# Substitutions in an antibody Fv directed at elongation factor 1-beta

The antibody covered a face of β-strands, with a neighbouring loop and helix, on elongation factor 1-beta from Methanomicrobiaceae. This surface combined hydrophobic patches with lysines and acidic side chains.

Target sequence: MGDVAVIIKIMPTSPEVDLDALQALIKEKLPGTQDLVVEPIGFGLSSLKAAIVVPDAEGSTEEAEATLRGLEGVESAEIVSVTLT

Starting Fv: VH: QVQLQQSGPRLVRPSQTLSLTCAISGDSITTRYHIWSWIRQSPSRGLEWLGRTLYYRRWYNDYAVSVKSRITVNPDTSRNQFTLQLNSVTPEDTALYYCAREQETPSALFAYYIDYWGQGTLVTVSS VL: QSALTQPASVSGSPGQSITISCTGTSSDVRRLDDVNWYQQHPDKAPKVLLYEVSKRPSGVSSRFSGSKSGNTASLTISGLQAEDQADYHCSSDGSNEGLVFGGGTKLTVL

Binder residues are labelled HC (heavy chain) or LC (light chain) and numbered sequentially along each chain; unlabelled residues belong to the target. Nothing was assayed, and all structures and binding effects were computed predictions. Each mutant was built from and compared with the reference, the best design up to that point.

## 1. HC Tyr56Arg

The predicted effect of HC Tyr56Arg was much weaker binding. The tyrosine had rested against Val4, Thr61 and Val82 and hydrogen-bonded to Asp56. The mutant could not be placed reliably, but a flexible, charged side chain probably suited this partly hydrophobic patch poorly.

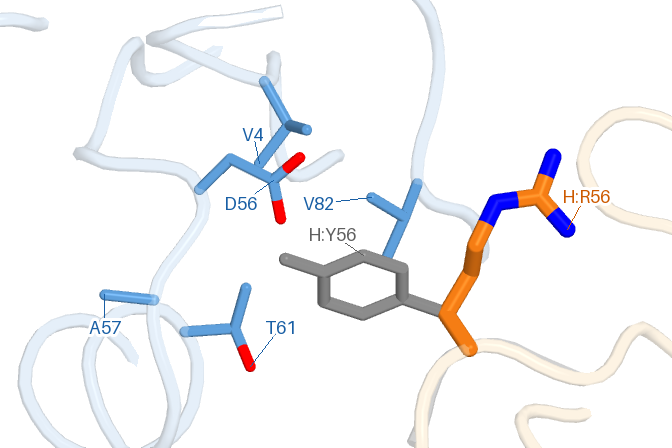
HC Tyr56Arg overlaid on the reference pose, with the old side chain gray, the new one orange and target residues, including Val4, Asp56 and Val82, blue. These views use one predicted model apiece and draw its polar contacts as dashes; the text goes by what most predictions agree on, which may be fewer bonds.

## 2. HC Tyr33Met + Arg52Ile + Tyr56Val + Leu109Gln

Applied to the reference, HC Tyr33Met + Arg52Ile + Tyr56Val + Leu109Gln strongly disfavored modelled binding, and no dependable complex emerged. Possible causes included removing the aromatic rings beside Thr83, Leu84 and Val82, and replacing the leucine that met Gln34 and Ala51 with a polar residue.

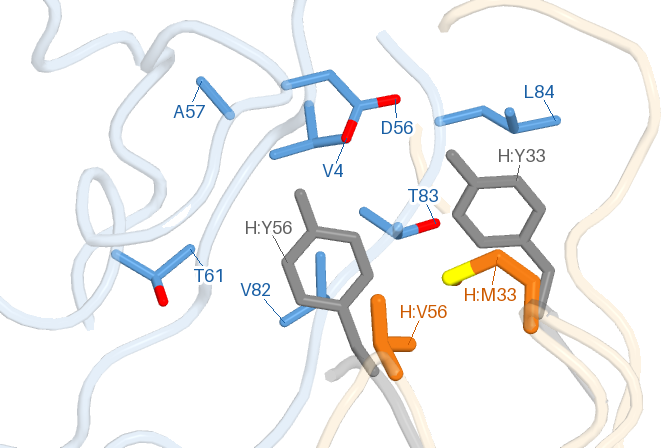
HC Tyr56Val + Tyr33Met overlaid on the reference pose near Val4, Val82, Thr83 and Leu84.

## 3. HC Arg32Asn + Asn61Thr + LC Arg30Phe + Glu97Asp

This mutant's predicted grip was far looser than before, and its position was uncertain. HC Arg32 had paired with Asp56 and LC Arg30 with Asp35. Neutral replacements could not form those salt bridges, which may have contributed.

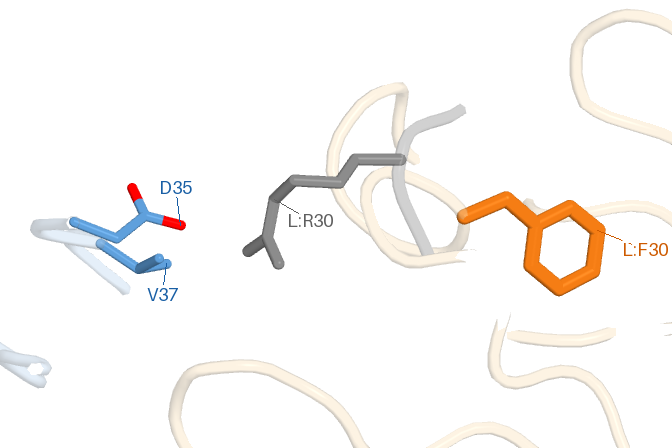
LC Arg30Phe overlaid on the reference pose beside Asp35 and Val37.

## 4. HC Arg57Ser + Glu104Asp + LC Arg30Gly + Asn96Ser

The expected result of these substitutions was much weaker binding, with no trustworthy binding mode. HC Arg57 had formed a salt bridge with Asp56 and lain along Ala57 and Glu58. Removing it together with LC Arg30 plausibly spoiled the charge match, although no single cause was isolated.

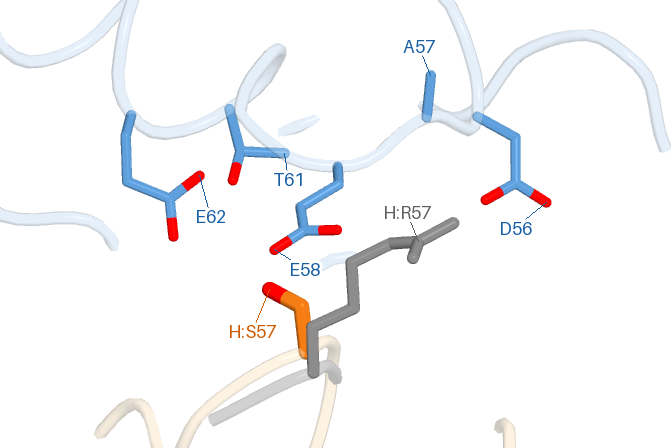
HC Arg57Ser overlaid on the reference pose near Asp56, Ala57 and Glu58.

## 5. HC Glu104Asp

On its own, HC Glu104Asp favored predicted binding, and this mutant became the reference. The shorter acid kept the hydrogen bonds to Thr83 and the Leu84 backbone, and still packed against Thr83 but not Leu84. These contacts did not explain the gain.

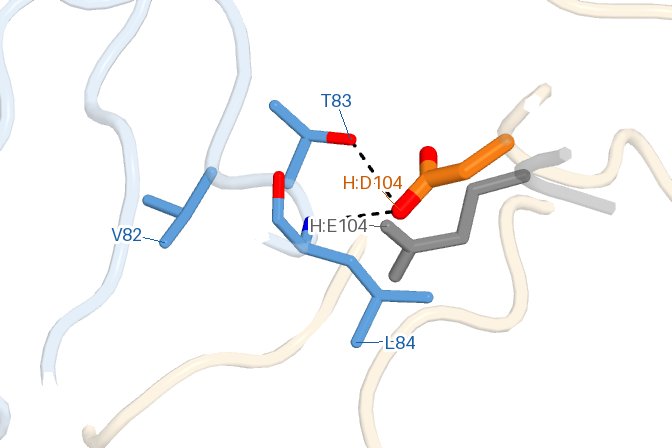
HC Glu104Asp beside Val82, Thr83 and Leu84.

## 6. HC Arg32His

The HC Arg32His mutant's modelled hold was looser than the reference's. The salt bridge to Asp56 disappeared, histidine found no lasting partner, and HC Phe110 lost contact with Val37. Being shorter and mostly neutral, histidine probably lacked the reach and charge that Asp56 called for.

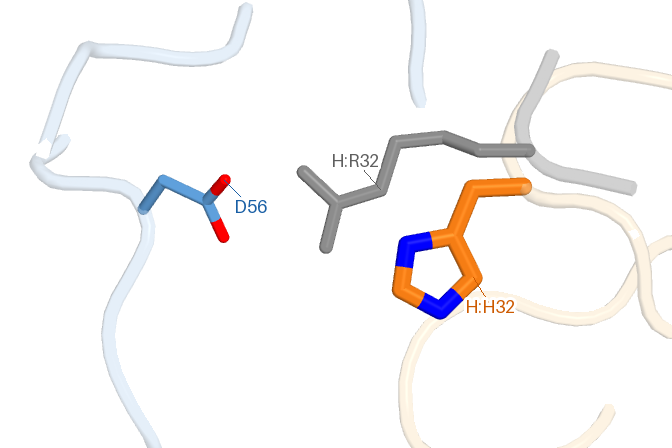
HC Arg32His beside Asp56.

## 7. LC Asn96Ser

LC Asn96Ser was predicted to leave binding about as strong as before and was not retained. Asparagine had leaned on Ile41, whereas serine only grazed Lys9, Glu39 and Ile41. That packing apparently contributed little in this background.

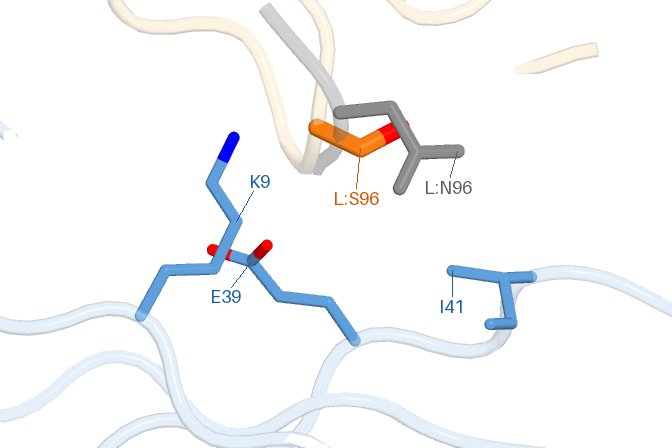
LC Asn96Ser near Lys9, Glu39 and Ile41.

## 8. HC Asp104Tyr

Applied to the reference, HC Asp104Tyr was roughly neutral for computed binding, so aspartate stayed. Tyrosine gave up the hydrogen bonds to Thr83 and the Leu84 backbone and settled against Leu84. Nonpolar contact may have offset the polar losses.

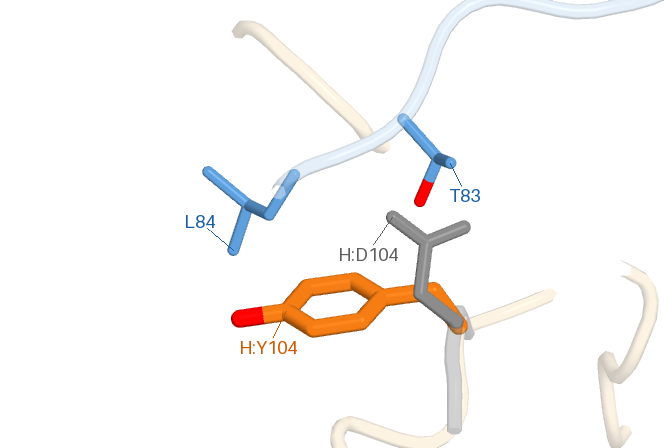
HC Asp104Tyr beside Thr83 and Leu84.

## 9. HC Tyr33Phe + Asp104Glu + LC Ser95Asp

This mutant was predicted to grip far more loosely. HC Phe33 added contact with Val4 and Val82, and HC Glu104 preserved that position's hydrogen bonds. LC Asp95 gained a backbone hydrogen bond to Lys49 but brought negative charge close to Glu39. Repulsion and reversal of the earlier gain were possible costs, though the contacts hardly explained so large a drop.

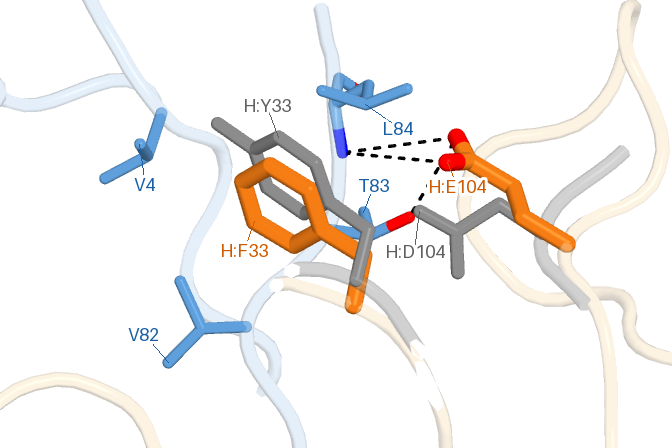
HC Tyr33Phe + Asp104Glu near Val4, Val82, Thr83 and Leu84.

## 10. HC Arg32Lys + Leu54Met + Arg57Lys + LC Arg30Asp

The computed effect of this set was much weaker binding, and the complex was poorly defined. Lysines retained the charge of the arginines at Asp56 but lacked their broad hydrogen-bonding groups. Altered packing at Ser81 and Val82, where HC Leu54 had sat, or the added LC acid could also have mattered.

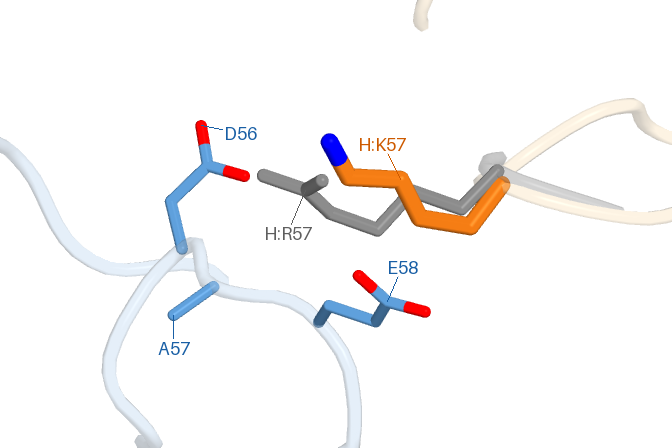
HC Arg57Lys overlaid on the reference pose near Asp56, Ala57 and Glu58.

## 11. HC Phe110Pro + Tyr112Phe + LC Ser95Asp + Asn96Ser

Together these substitutions heavily disfavored predicted binding and left the Fv without a credible placement. HC Phe110 had covered Ile7, Asp35, Val37, Lys49, Ala50 and Ala51, a patch proline was unlikely to fill. HC Tyr112Phe also removed the hydroxyl available to bond with Ser81.

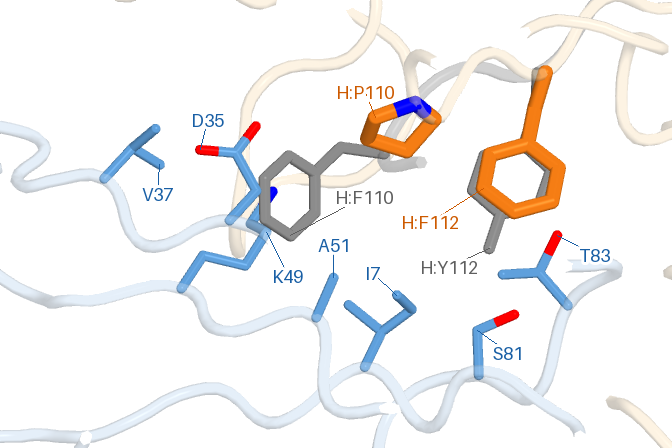
HC Phe110Pro + Tyr112Phe overlaid on the reference pose near Ile7, Val37, Ala51 and Ser81.

## 12. HC Tyr33Phe + LC Ser95Asp + Gly98Pro

This mutant's predicted grip was tighter, and it became the reference. HC Phe33 again reached Val4 and Val82, while LC Asp95 lay against Glu39 and Pro40. HC Arg52 gained a hydrogen bond to the Val80 backbone, although LC Arg31 approached the similarly charged Lys49.

Unlike mutant 9, this design kept HC Asp104 and included LC Pro98. The proline made no stable target contact and may have stiffened its loop, but it was not tested alone.

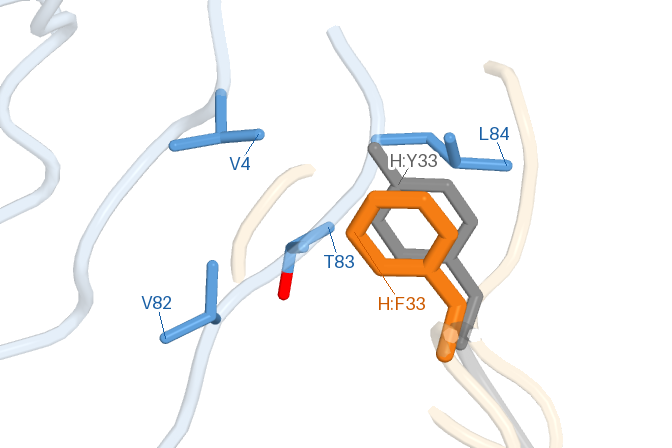
HC Tyr33Phe near Val4, Val82, Thr83 and Leu84.

## 13. HC Phe33Tyr + Ile35Val + Glu102Met + Asp104Glu

The expected effect of this combination was stronger binding, and it was carried forward whole. The restored HC Tyr33 kept Val4 but lost Val82, and the restored HC Glu104 regained packing against Leu84. Elsewhere, LC Asn96 gained a hydrogen bond to the Pro40 backbone and HC Arg52 lost its bond to Val80. Neither HC Val35 nor HC Met102 touched the target consistently, so any benefit from them was presumably indirect.

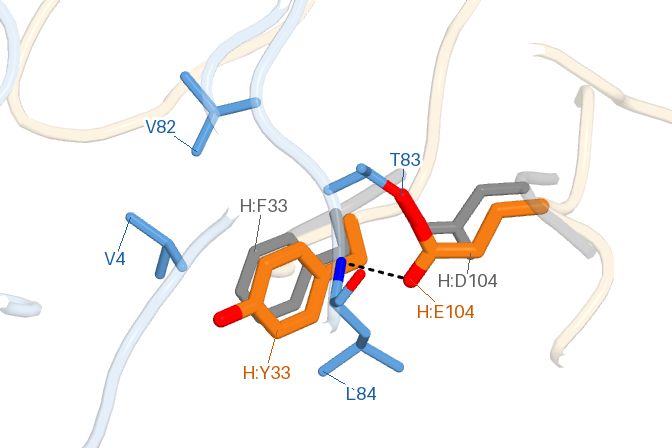
HC Phe33Tyr + Asp104Glu near Val4, Val82, Thr83 and Leu84.

## 14. HC Tyr33Trp + LC Asp95Thr + Asn96Leu

Applied to the new reference, these substitutions strongly disfavored modelled binding. HC Trp33 added contact with Val82, and LC Thr95 removed the like charge beside Glu39. However, LC Leu96 lost the asparagine's hydrogen bonds to Glu39, Pro40 and Ser47. HC Leu109 also parted from Ala51, and HC Phe110 from Val37 and Lys49, suggesting that wider disruption outweighed local gains.

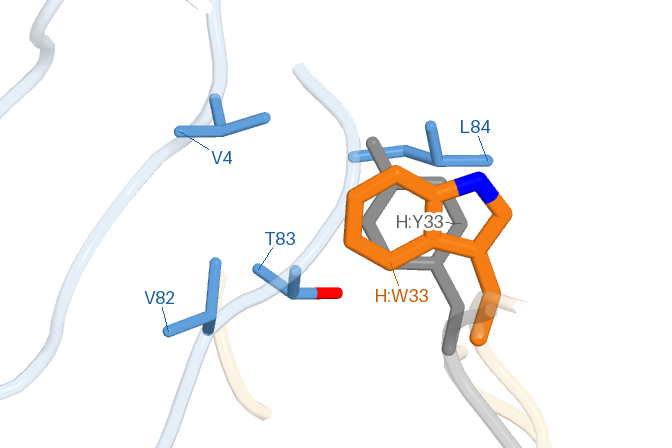
HC Tyr33Trp near Val4, Val82, Thr83 and Leu84.

## 15. HC Arg32Lys + Tyr33Leu + Tyr56Trp + LC Arg30Leu

This mutant's computed hold was far looser, and its orientation was unresolved. LC Leu30 could not maintain the salt bridge to Asp35. Replacing the HC tyrosines with a smaller leucine and a bulkier tryptophan may also have upset the fit around Val4.

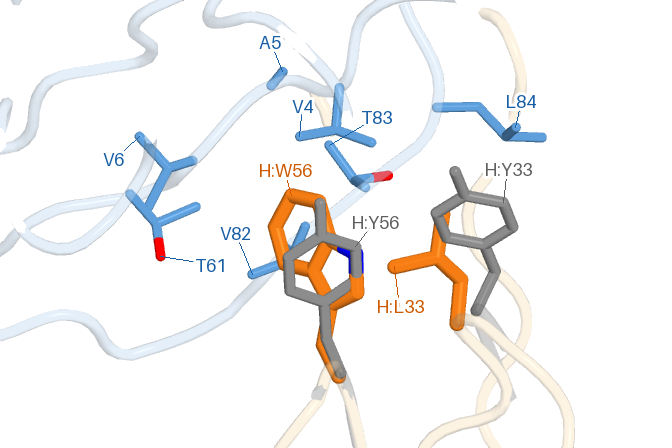
HC Tyr56Trp + Tyr33Leu overlaid on the reference pose near Val4, Thr61, Val82 and Leu84.

## 16. LC Arg30Ser + Asp95Ser + Asn96Ser + Leu99Trp

Binding was predicted to become much weaker with these substitutions. The serines gave up the Asp35 salt bridge and the hydrogen bonds to Glu39, Pro40 and Ser47, while tryptophan added no persistent contact. HC Glu104 also lost Leu84. LC Asn96Ser had been neutral in mutant 7, but may have cost more once the asparagine was hydrogen-bonded.

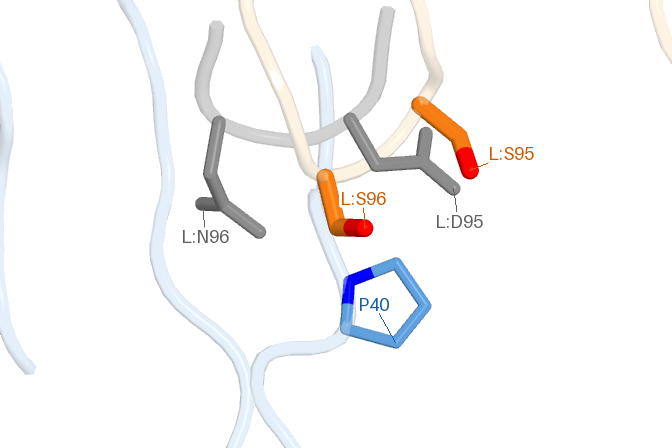
LC Asn96Ser + Asp95Ser near Pro40, with the reference binder overlaid on the mutant pose.

## 17. HC Tyr33Thr + Arg52Asn + Leu54Thr + Tyr56Val

Introduced into the reference, this set markedly disfavored predicted binding. HC Thr33 retained only Leu84, HC Val56 retained only Val82, and HC Thr54 no longer reached Ser81. Contacts from HC Glu104 to Leu84 and from LC Asp93 to Lys49 also disappeared. Despite some new packing by HC Arg32 and HC Tyr60, the smaller side chains probably left the interface underfilled.

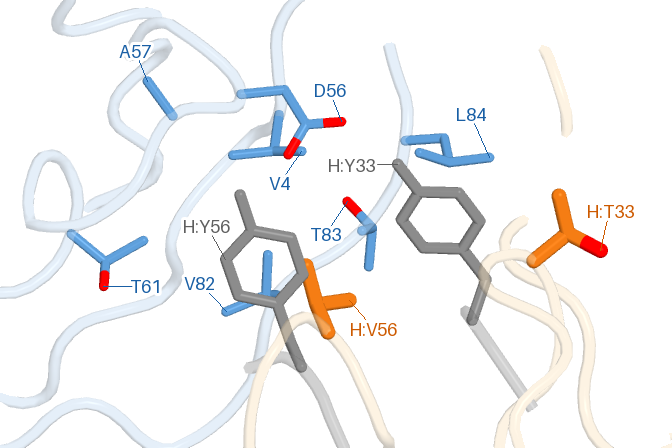
HC Tyr56Val + Tyr33Thr near Val4, Asp56, Val82 and Leu84.

## Final design and target preferences

Mutant 13 was the best design, with far better predicted binding than the start. Its net substitutions were HC Ile35Val + Glu102Met + LC Ser95Asp + Gly98Pro, of which only LC Asp95 steadily contacted the target.

Final Fv: VH: QVQLQQSGPRLVRPSQTLSLTCAISGDSITTRYHVWSWIRQSPSRGLEWLGRTLYYRRWYNDYAVSVKSRITVNPDTSRNQFTLQLNSVTPEDTALYYCARMQETPSALFAYYIDYWGQGTLVTVSS VL: QSALTQPASVSGSPGQSITISCTGTSSDVRRLDDVNWYQQHPDKAPKVLLYEVSKRPSGVSSRFSGSKSGNTASLTISGLQAEDQADYHCSSDGDNEPLVFGGGTKLTVL

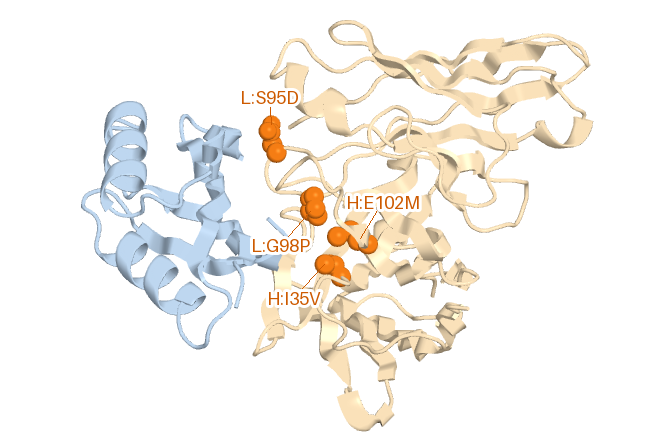
The final complex, with the target pale blue, the binder pale orange and side chains that differ from the start as orange spheres.

The predictions favored aromatic packing flanked by complementary charges. The preferred design placed HC Phe110 over Ile7, Val37 and Ala51, HC Tyr56 against Val4 and Val82, and HC Tyr33 beside Thr83 and Leu84, where phenylalanine was also accommodated. HC Arg32 and HC Arg57 met Asp56, HC Arg58 met Glu62 and LC Arg30 met Asp35, while HC Asp62 and LC Asp93 paired with Lys9 and Lys49. Among these, only HC Tyr56 and HC Arg32 were supported by single substitutions.

Other preferences appeared to depend on context. HC position 104 accepted aspartate, tyrosine or, in the final background, glutamate, and LC Asn96 supplied hydrogen bonds around Pro40 in that same background. Overall, the predictions favored keeping those polar contacts and avoiding charge at HC position 56, smaller replacements for the interface aromatics, and loss of the arginines facing the target's aspartates.